Reshaping a minibinder against GreA

The surface this binder covers on GreA, a bacterial transcription elongation factor, is made mostly of loops, with short stretches of strand and helix. It mixes hydrophobic side chains with charged ones, many of them arginines. The binder has 64 residues and three helices. All structures and outcomes here come from a prediction model, not from experiment, and real binding may differ.

Target sequence: MSDRIYLTRDGYNRLKEELHLLMTETRKEVLEKIAEARSHGDLSENAEYDAAREEQSQLEAKIGEIENKLASATILDPKQIKTDRVYILTSVKLRNLDAEDEIIEYTLVSSEEADSDLGKISVRSPVGRSLIGKSVGDKVTISVPKGELHYEILDIFVK

Starting binder: GEEEYYTDEQIREMLREYLRKRNRDNGEPEPTEAELQIMFASYASVYEGPSSPDAFEEYLELVR

Co-folded model of the target and the binder:
């Protein structure tokens, strides 16, 4: 049982919508694949049928996973967050001290809501862990496979 | 037997006392329950699994 899942209201709603889609449209598609596989010849049908049943098993596992997350989730309200330090659901503006005036912005989230394309990094990532607890003006050094990155925190805010 | 791990309630109470001290040292009002919830969520999101004393001390150093 998972007892440490933290989501925003929007994140919770996105999982609910994903669950609904999986339980309705996706499940129907998988059942149709199983039925089609049964309509083929014995040897070919066995291979296609086995693949369709595996897809069904993976689908039902994903549904169960999402159901558990929704049942265990605690909803956090970002409006209640102080911005004196970096916490989950805060956004940070960083200056790259190794590159002329490069400015990067990250939002710290749970691993469930991480999305690198949107700048949402997990608090468990190397960058996220190095930022938690820091204040404006703090300098952080982050070890990455290519070496070390040096940043200065310019601002902490809530979007 | 003796437990090597803290419960979530124990962690929440230790975080509450830490925030009370930090706020007092900074001349700030008592921590709110919302502040406590966010600090606990930050801890719980960084550290999966049982809460060892070592993990909690590491977290306190991060947020010091």
């Amino acid at each position: 049982m998972s007892d440490r899942i933290y989501l925003t209201r929007d994140g919770y709603n996105r999982l609910k919508e994903e669950l609904h889609l999986l339980m309705t449209e996706t499940r129907k598609e998988v059942l149709e694949k199983i039925a089609e596989a049964r309509s083929h010849g014995d040897l070919s049908e066995n291979a296609e049928y086995d693949a369709a049943r595996e897809e069904q098993s993976q689908l039902e596992a994903k549904i169960g996973e999402i159901e558990n997350k929704l049942a265990s989730a605690t909803i956090l309200d970002p409006k209640q967050i102080k911005t004196d330090r970096v916490y989950i659901l805060t956004s940070v503006k960083l200056r790259n001290l190794d590159a002329e005036d490069e400015i990067i912005e990250y939002t710290l989230v749970s691993s469930e809501e991480a999305d690198s394309d949107l700048g949402k990094i997990s608090v468990r990532s190397p960058v996220g862990r190095s930022l938690i607890g820091k204040s404006v003006g703090d300098k952080v050094t982050i070890s990455v496979p290519k070496g070390e990155l040096h940043y200065e925190i310019l601002d902490i805010f809530v979007k | 037997g003796e437990e090597e791990y803290y419960t979530d309630e124990q962690i929440r109470e230790m975080l509450r006392e830490y925030l009370r001290k930090r706020n007092r040292d900074n001349g700030e009002p008592e921590p709110t329950e919302a502040e406590l919830q966010i600090m606990f969520a930050s801890y719980a999101s960084v550290y999966e699994g049982p809460s060892s004393p070592d993990a909690f001390e590491e977290y306190l150093e991060l947020v010091r």

Each design mutates the baseline, the best binder so far, and is compared with it.

Q: The binder's Arg22, in helix 1, forms a salt bridge with target Asp84 and a hydrogen bond with Tyr87, close to Arg85. Its Ala44, in helix 2, rests on target Arg4 and Tyr6. What does R22E/A44E do?

A: The design ranks worse, and the model cannot place it reliably. Glutamate could repel target Asp84 from position 22 or be too bulky at 44, but the effects cannot be separated.

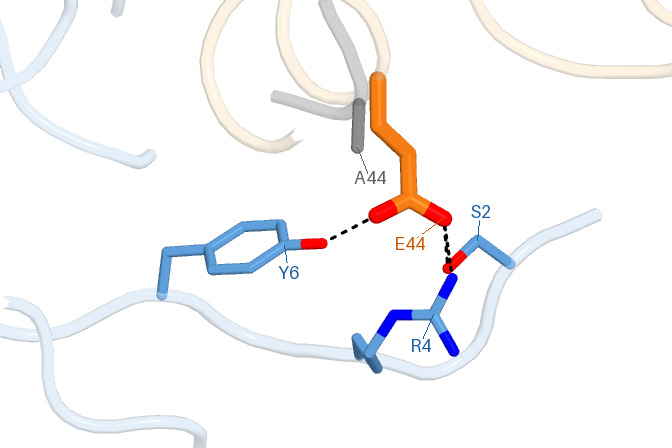
A44E beside target Ser2, Arg4 and Tyr6, with the old side chain gray, the new one orange and target residues blue. Dashes in these pictures mark polar contacts in a single prediction; the text follows the consensus of the predictions, so the two can differ.

Q: Binder Glu28, in the loop after helix 1, pairs with target Lys82. How does E28P fare?

A: Predicted binding is about the same, so the baseline stays. Proline makes no lasting contact, while binder Met39 settles against target Tyr87. The salt bridge seems dispensable, or is offset by that packing.

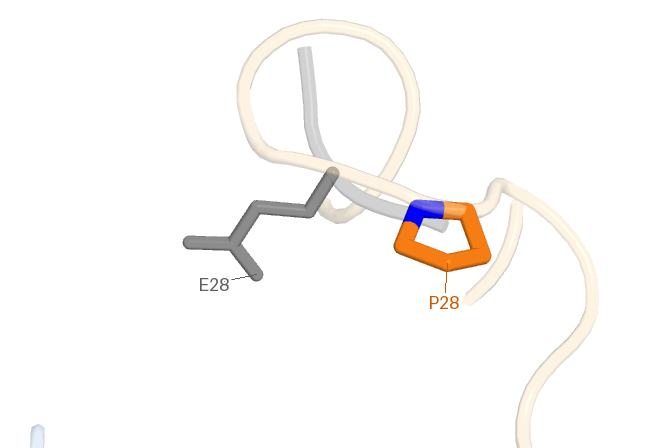
E28P, with the old binder overlaid on the new pose and no target residue near enough to draw.

Q: Binder Ala34, in helix 2, touches target Gln80, and the terminal Arg64 makes a backbone hydrogen bond with target Arg85. What about A34R/R64Y?

A: This is a poorer predicted binder, with an uncertain pose. An extra arginine facing an arginine-rich surface might be unwelcome, though either mutation could be responsible.

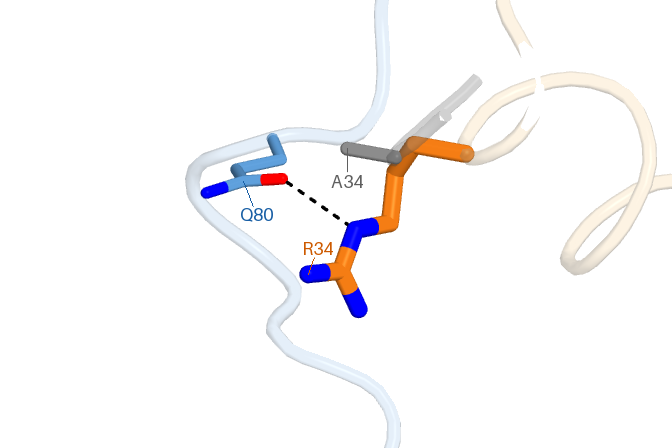
A34R next to target Gln80.

Q: Binder Asn26, in helix 1, has no stable contact, and Val46, in helix 2, sits against target Val123. What happens with N26E/V46L?

A: The design is predicted to bind much more tightly and becomes the baseline. Glu26 forms a salt bridge with target Arg85, despite lying near Asp84, and binder Arg22 now leans on Arg85 too. Leu46 keeps target Val123 and extends to Arg129 and Ile132. Charge pairing and broader hydrophobic coverage may both contribute.

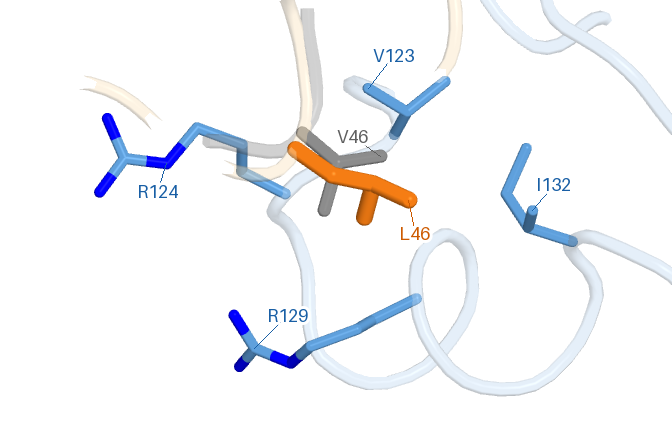
V46L among target Val123, Arg124, Arg129 and Ile132.

Q: Binder Glu28 still pairs with target Lys82, while Leu62, in helix 3, grazes target Ile132 and Gly133. How does E28I/L62I compare?

A: The modelled interface deteriorates. Ile28 leaves Lys82 to binder Glu35, and Ile62 lies against target Ile132. These contacts do not explain the decline, since proline at 28 loses the same salt bridge harmlessly. Isoleucine's branching near the backbone may suit helix 3 less well.

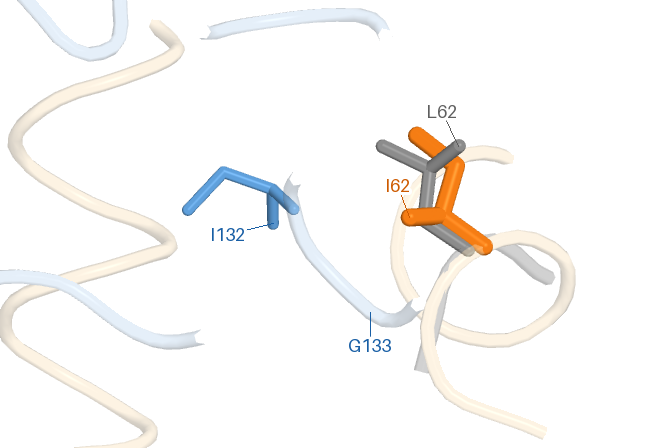
L62I beside target Ile132 and Gly133.

Q: Binder Glu35, in helix 2, rests on target Ile81, and Tyr47, in the following loop, makes a backbone hydrogen bond with target Arg4. What comes of E35D/Y47F?

A: It ranks about level, and the baseline stands. Asp35 pairs with target Lys82, while Phe47 keeps the backbone bond and lies against target Arg129. These gains may balance the contacts lost by binder Glu28, Ser42 and Arg64.

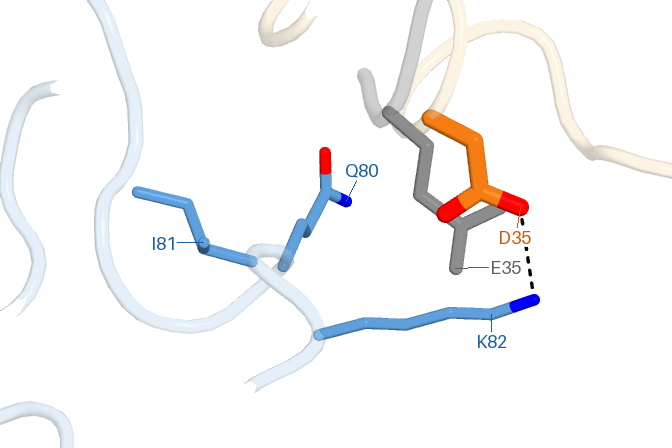
E35D near target Gln80, Ile81 and Lys82.

Q: Binder Arg22 leans on target Arg85 and hydrogen-bonds to Tyr87, while Leu46 covers target Val123, Arg129 and Ile132. What does R22D/L46I do?

A: Predicted binding is much weaker. Asp22 pairs with Arg85, but binder Glu26 loses that partner, so the salt bridge merely moves. Ile46 keeps Val123 and Ile132 but misses Arg129. Both the rearranged charges and the altered shape may matter.

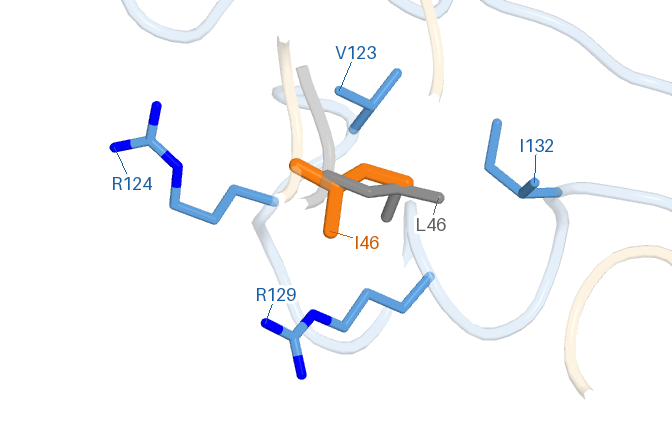
L46I among target Val123, Arg124, Arg129 and Ile132.

Q: Binder Glu35 contacts target Ile81, and Tyr59, in helix 3, brushes target Tyr87 and Ile132. How does E35D/Y59I fare?

A: It is predicted to bind more weakly. Asp35 again takes target Lys82 from binder Glu28, and Ile59 has no regular contact. Target Ile132 loses binder Leu46, though it gains Ser42 and Tyr43. E35D is tolerated alongside Y47F, so suspicion falls on the loss of the ring at 59.

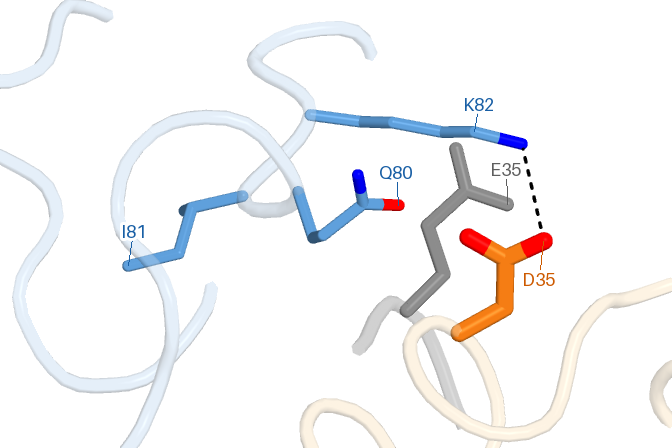
E35D near target Gln80, Ile81 and Lys82.

Q: Binder Leu62 skims target Ile132 and Gly133, and Arg64 bonds through its backbone to target Arg85. What about L62N/R64A?

A: The design ranks far worse. Asn62 makes only glancing contacts around Ile132, and Ala64 loses its hold. A polar amide is probably a poor neighbour for isoleucine, but the loosened chain end may also count.

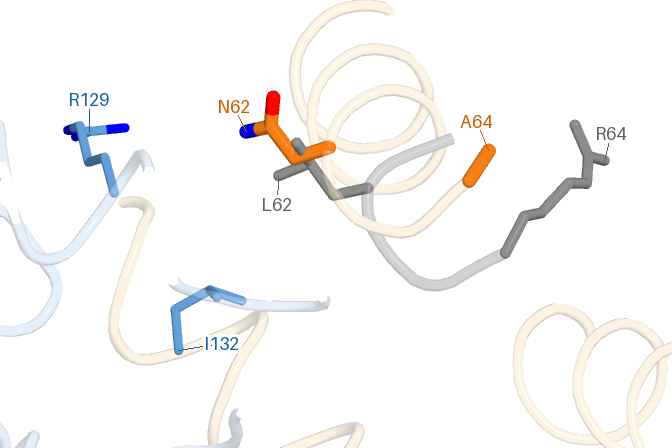
L62N/R64A, with target Arg129 and Ile132.

Q: Binder Leu46 lies across target Val123, Arg129 and Ile132. What is the effect of L46R?

A: The result is a poorer predicted binder. Arg46 lies along Arg129 and hydrogen-bonds to its backbone, but leaves both hydrophobic partners. Farther away, binder Arg22 returns to target Asp84 and Glu26 loses Arg85. The new hydrogen bond apparently cannot make up for these losses.

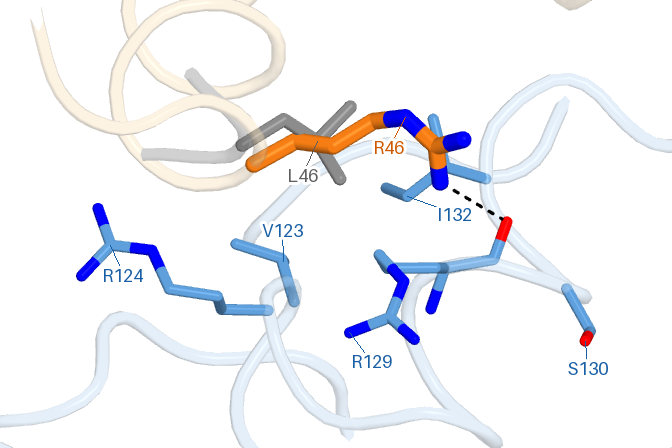
L46R among target Val123, Arg124, Arg129, Ser130 and Ile132.

Q: Binder Ala41, in helix 2, sits against target Tyr6, and Arg64 has its backbone bond to target Arg85. What happens with A41T/R64L?

A: The modelled interface deteriorates sharply, leaving no trustworthy pose. Threonine may crowd Tyr6. However, every design here that replaces Arg64 loses ground, always with a second mutation, so the cause remains open.

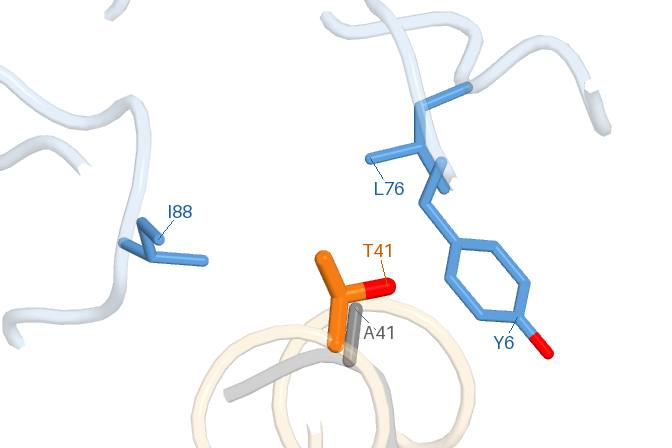
A41T near target Tyr6, Leu76 and Ile88.

Q: Back at binder Leu46, with its contacts to target Val123, Arg129 and Ile132, what does L46E do?

A: Predicted binding is far weaker, and the model finds no dependable placement. Despite the target arginines nearby, a carboxylate probably costs too much to bury against valine and isoleucine. With both charges faring worse, this position appears to need a hydrophobic side chain.

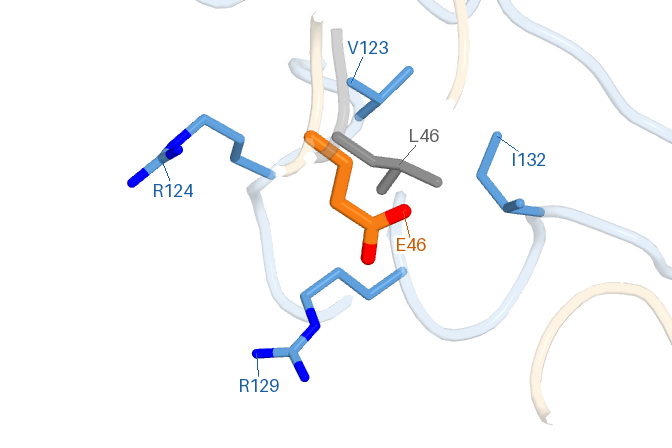
L46E among target Val123, Arg124, Arg129 and Ile132.

Q: Binder Arg22 contacts target Arg85 and Tyr87, and Met39, in helix 2, also touches Tyr87. How does R22V/M39R compare?

A: It ranks much worse. Arg39 keeps the contact with Tyr87 and adds a hydrogen bond, but Val22 falls out of reach and binder Glu26 loses Arg85. Arg22 may help position that salt bridge, although the new charge at 39 could also hurt.

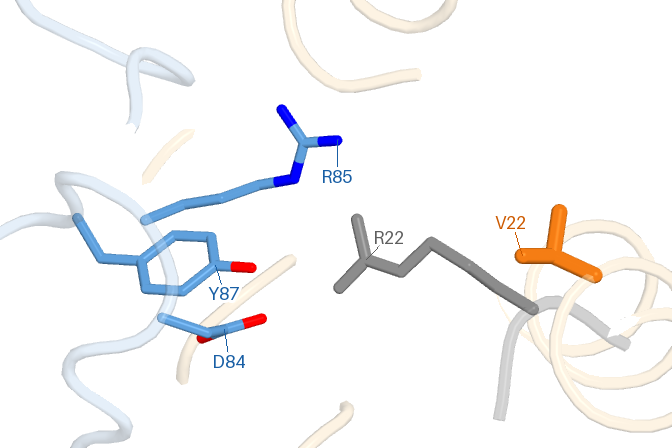
R22V near target Asp84, Arg85 and Tyr87.

Q: Binder Ser45, in helix 2, only lightly touches target Tyr6, Ile88, Ser110, Val123 and Arg124. What comes of S45V?

A: The design is predicted to bind more tightly and is the new baseline. Val45 nestles against Tyr6, Ile88 and Val123, probably filling a hydrophobic hollow that serine leaves partly empty. The gain comes even though binder Arg22 loses its bond to target Tyr87, Leu46 slips off target Ile132, and binder Glu48 approaches the like-charged target Asp3.

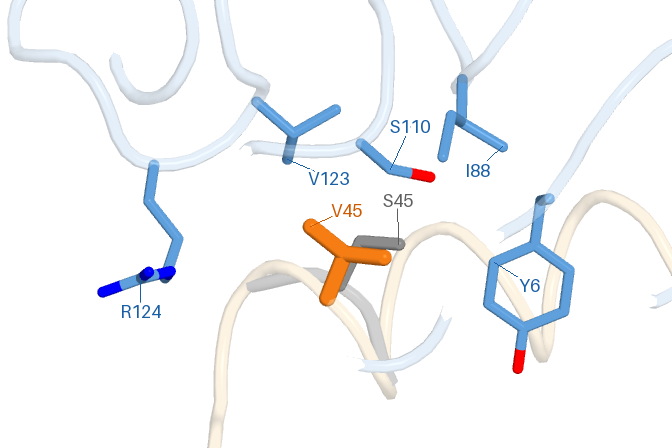
S45V among target Tyr6, Ile88, Ser110, Val123 and Arg124.

Q: Binder Arg22 still leans on target Arg85, and Phe40, in helix 2, grazes target Arg4 and Tyr6. What about R22M/F40G?

A: Predicted binding is weaker. Neither new residue holds the target, and binder Glu26 again loses Arg85, although the binder's N-terminal stretch gains contacts with the target's. Glycine may also destabilize helix 2, so the blame cannot be assigned.

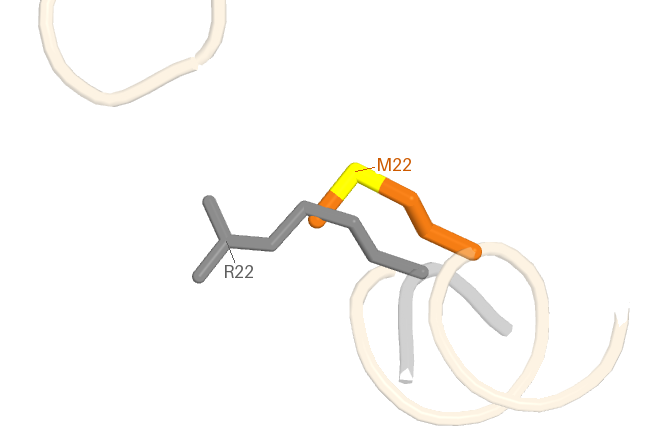
R22M, with the old binder overlaid on the new pose and no target residue near enough to draw.

Q: Binder Ser42, in helix 2, touches target Ile88 and hydrogen-bonds to its backbone, while Leu62 skims target Ile132 and Gly133. What does S42T/L62M do?

A: The modelled interface improves, and both mutations join the baseline. Thr42 keeps the hydrogen bond and contacts Tyr87, Ile88 and Ile132 on the target, probably helped by its extra methyl group. Met62 settles on Ile132, and binder Leu46 regains it, while Ala34 loses target Gln80. Fuller burial of Ile132 is a plausible reason, but neither mutation is tested alone.

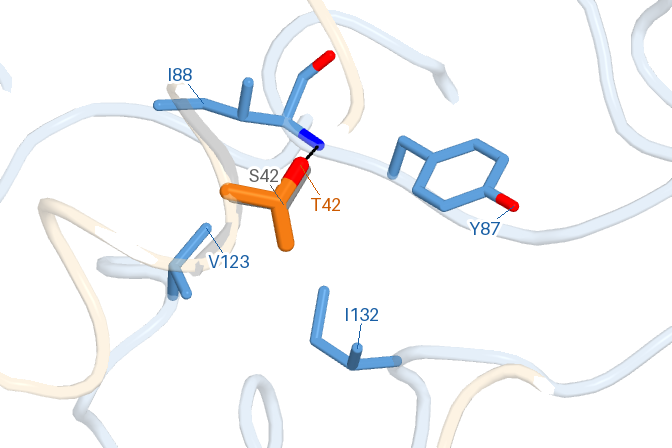
S42T among target Tyr87, Ile88, Val123 and Ile132.

Q: In helix 1, binder Asp8 forms a salt bridge with target Arg4, and Lys21 has no regular partner. How does D8E/K21E fare?

A: Predicted binding is essentially unchanged, and the baseline stays. Glu8 keeps the salt bridge and Glu21 remains out of contact, while binder Ala44 loses touch with Arg4. Either acid seems to serve at position 8.

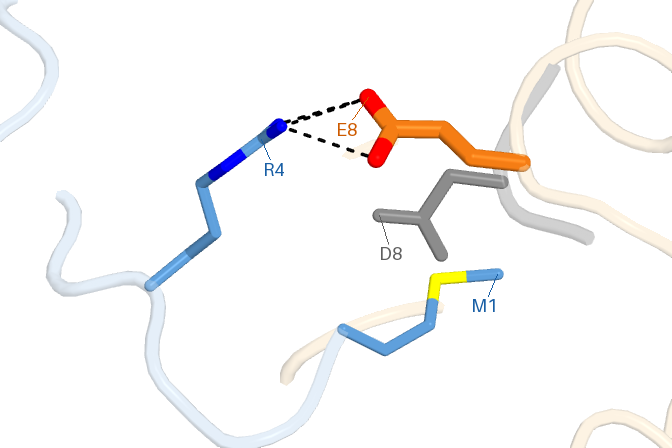
D8E beside target Met1 and Arg4.

Q: Binder Tyr59 now just brushes target Tyr87. What is the effect of Y59D?

A: This is a much poorer predicted binder. Asp59 makes no lasting contact, binder Leu46 and Met62 both lose target Ile132, and binder Glu48 stops resting on target Arg124. Leu46 also loses Ile132 in the Y59I design, suggesting that the ring supports the side chains around it.

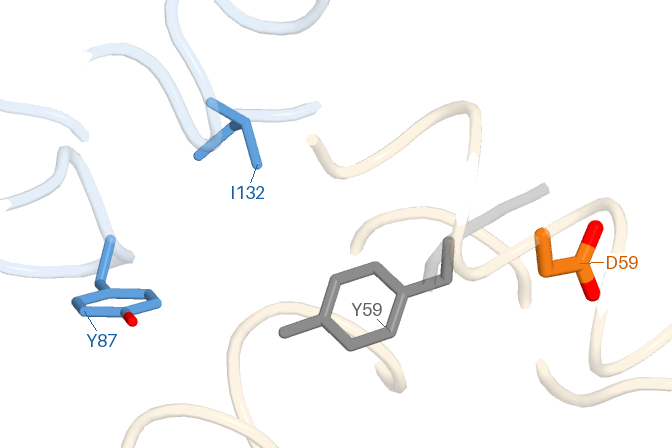
Y59D near target Tyr87 and Ile132.

Q: Binder Ala34 lightly touches target Asp77, Gln80 and Ile81, and Ala44 rests on target Arg4 and Tyr6. What happens with A34L/A44P?

A: The design ranks far worse, with no reliable pose. Proline lacks the backbone NH that a helix needs and may distort helix 2, though crowding by Leu34 cannot be excluded.

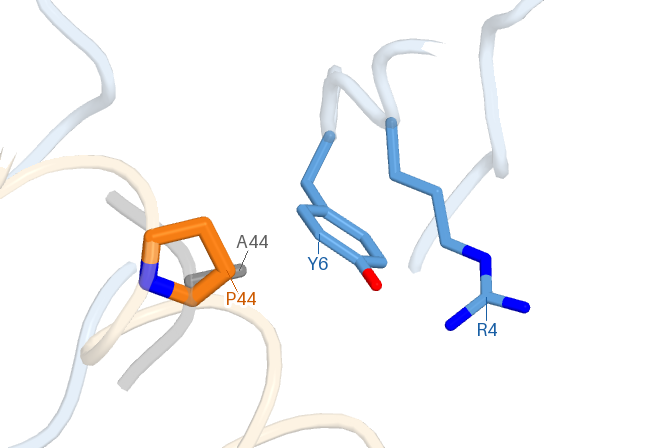
A44P beside target Arg4 and Tyr6.

The best design overall carries N26E/S42T/S45V/V46L/L62M. It ranks far better than the start, and the model is confident of its interface.

Final binder: GEEEYYTDEQIREMLREYLRKRNRDEGEPEPTEAELQIMFATYAVLYEGPSSPDAFEEYLEMVR

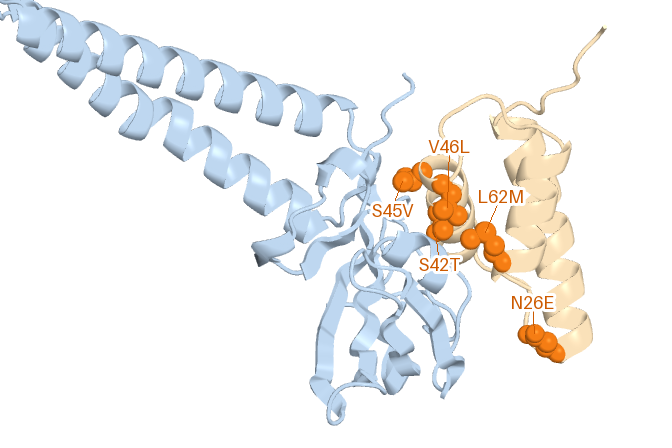
The final complex, with the target pale blue, the binder pale orange and side chains that differ from the start as orange spheres.

The predictions favor a binder whose helix 2 covers the target's hydrophobic surface closely. Valine at binder position 45 fits against target Tyr6, Ile88 and Val123, and leucine at 46 spans Val123, Arg129 and Ile132. Threonine at 42 combines packing with a backbone hydrogen bond to target Ile88, while methionine at 62 adds cover on Ile132. Binder Tyr59 seems to brace this region. Binder Gln37 and Ile38, never varied, extend the interface over target Leu76.

Around the edge, the model favors acids facing the target's arginines: binder position 8 with Arg4, 26 with Arg85 and, though untested, 58 with Arg129. The salt bridge from binder Glu28 looks less important.

The predictions argue most clearly against a charge at binder position 46 or aspartate at 59. With less certainty, because those mutations come in pairs, they also favor keeping the binder's Arg22, Arg64 and small alanines at 34, 41 and 44, and avoiding glycine or proline within helix 2.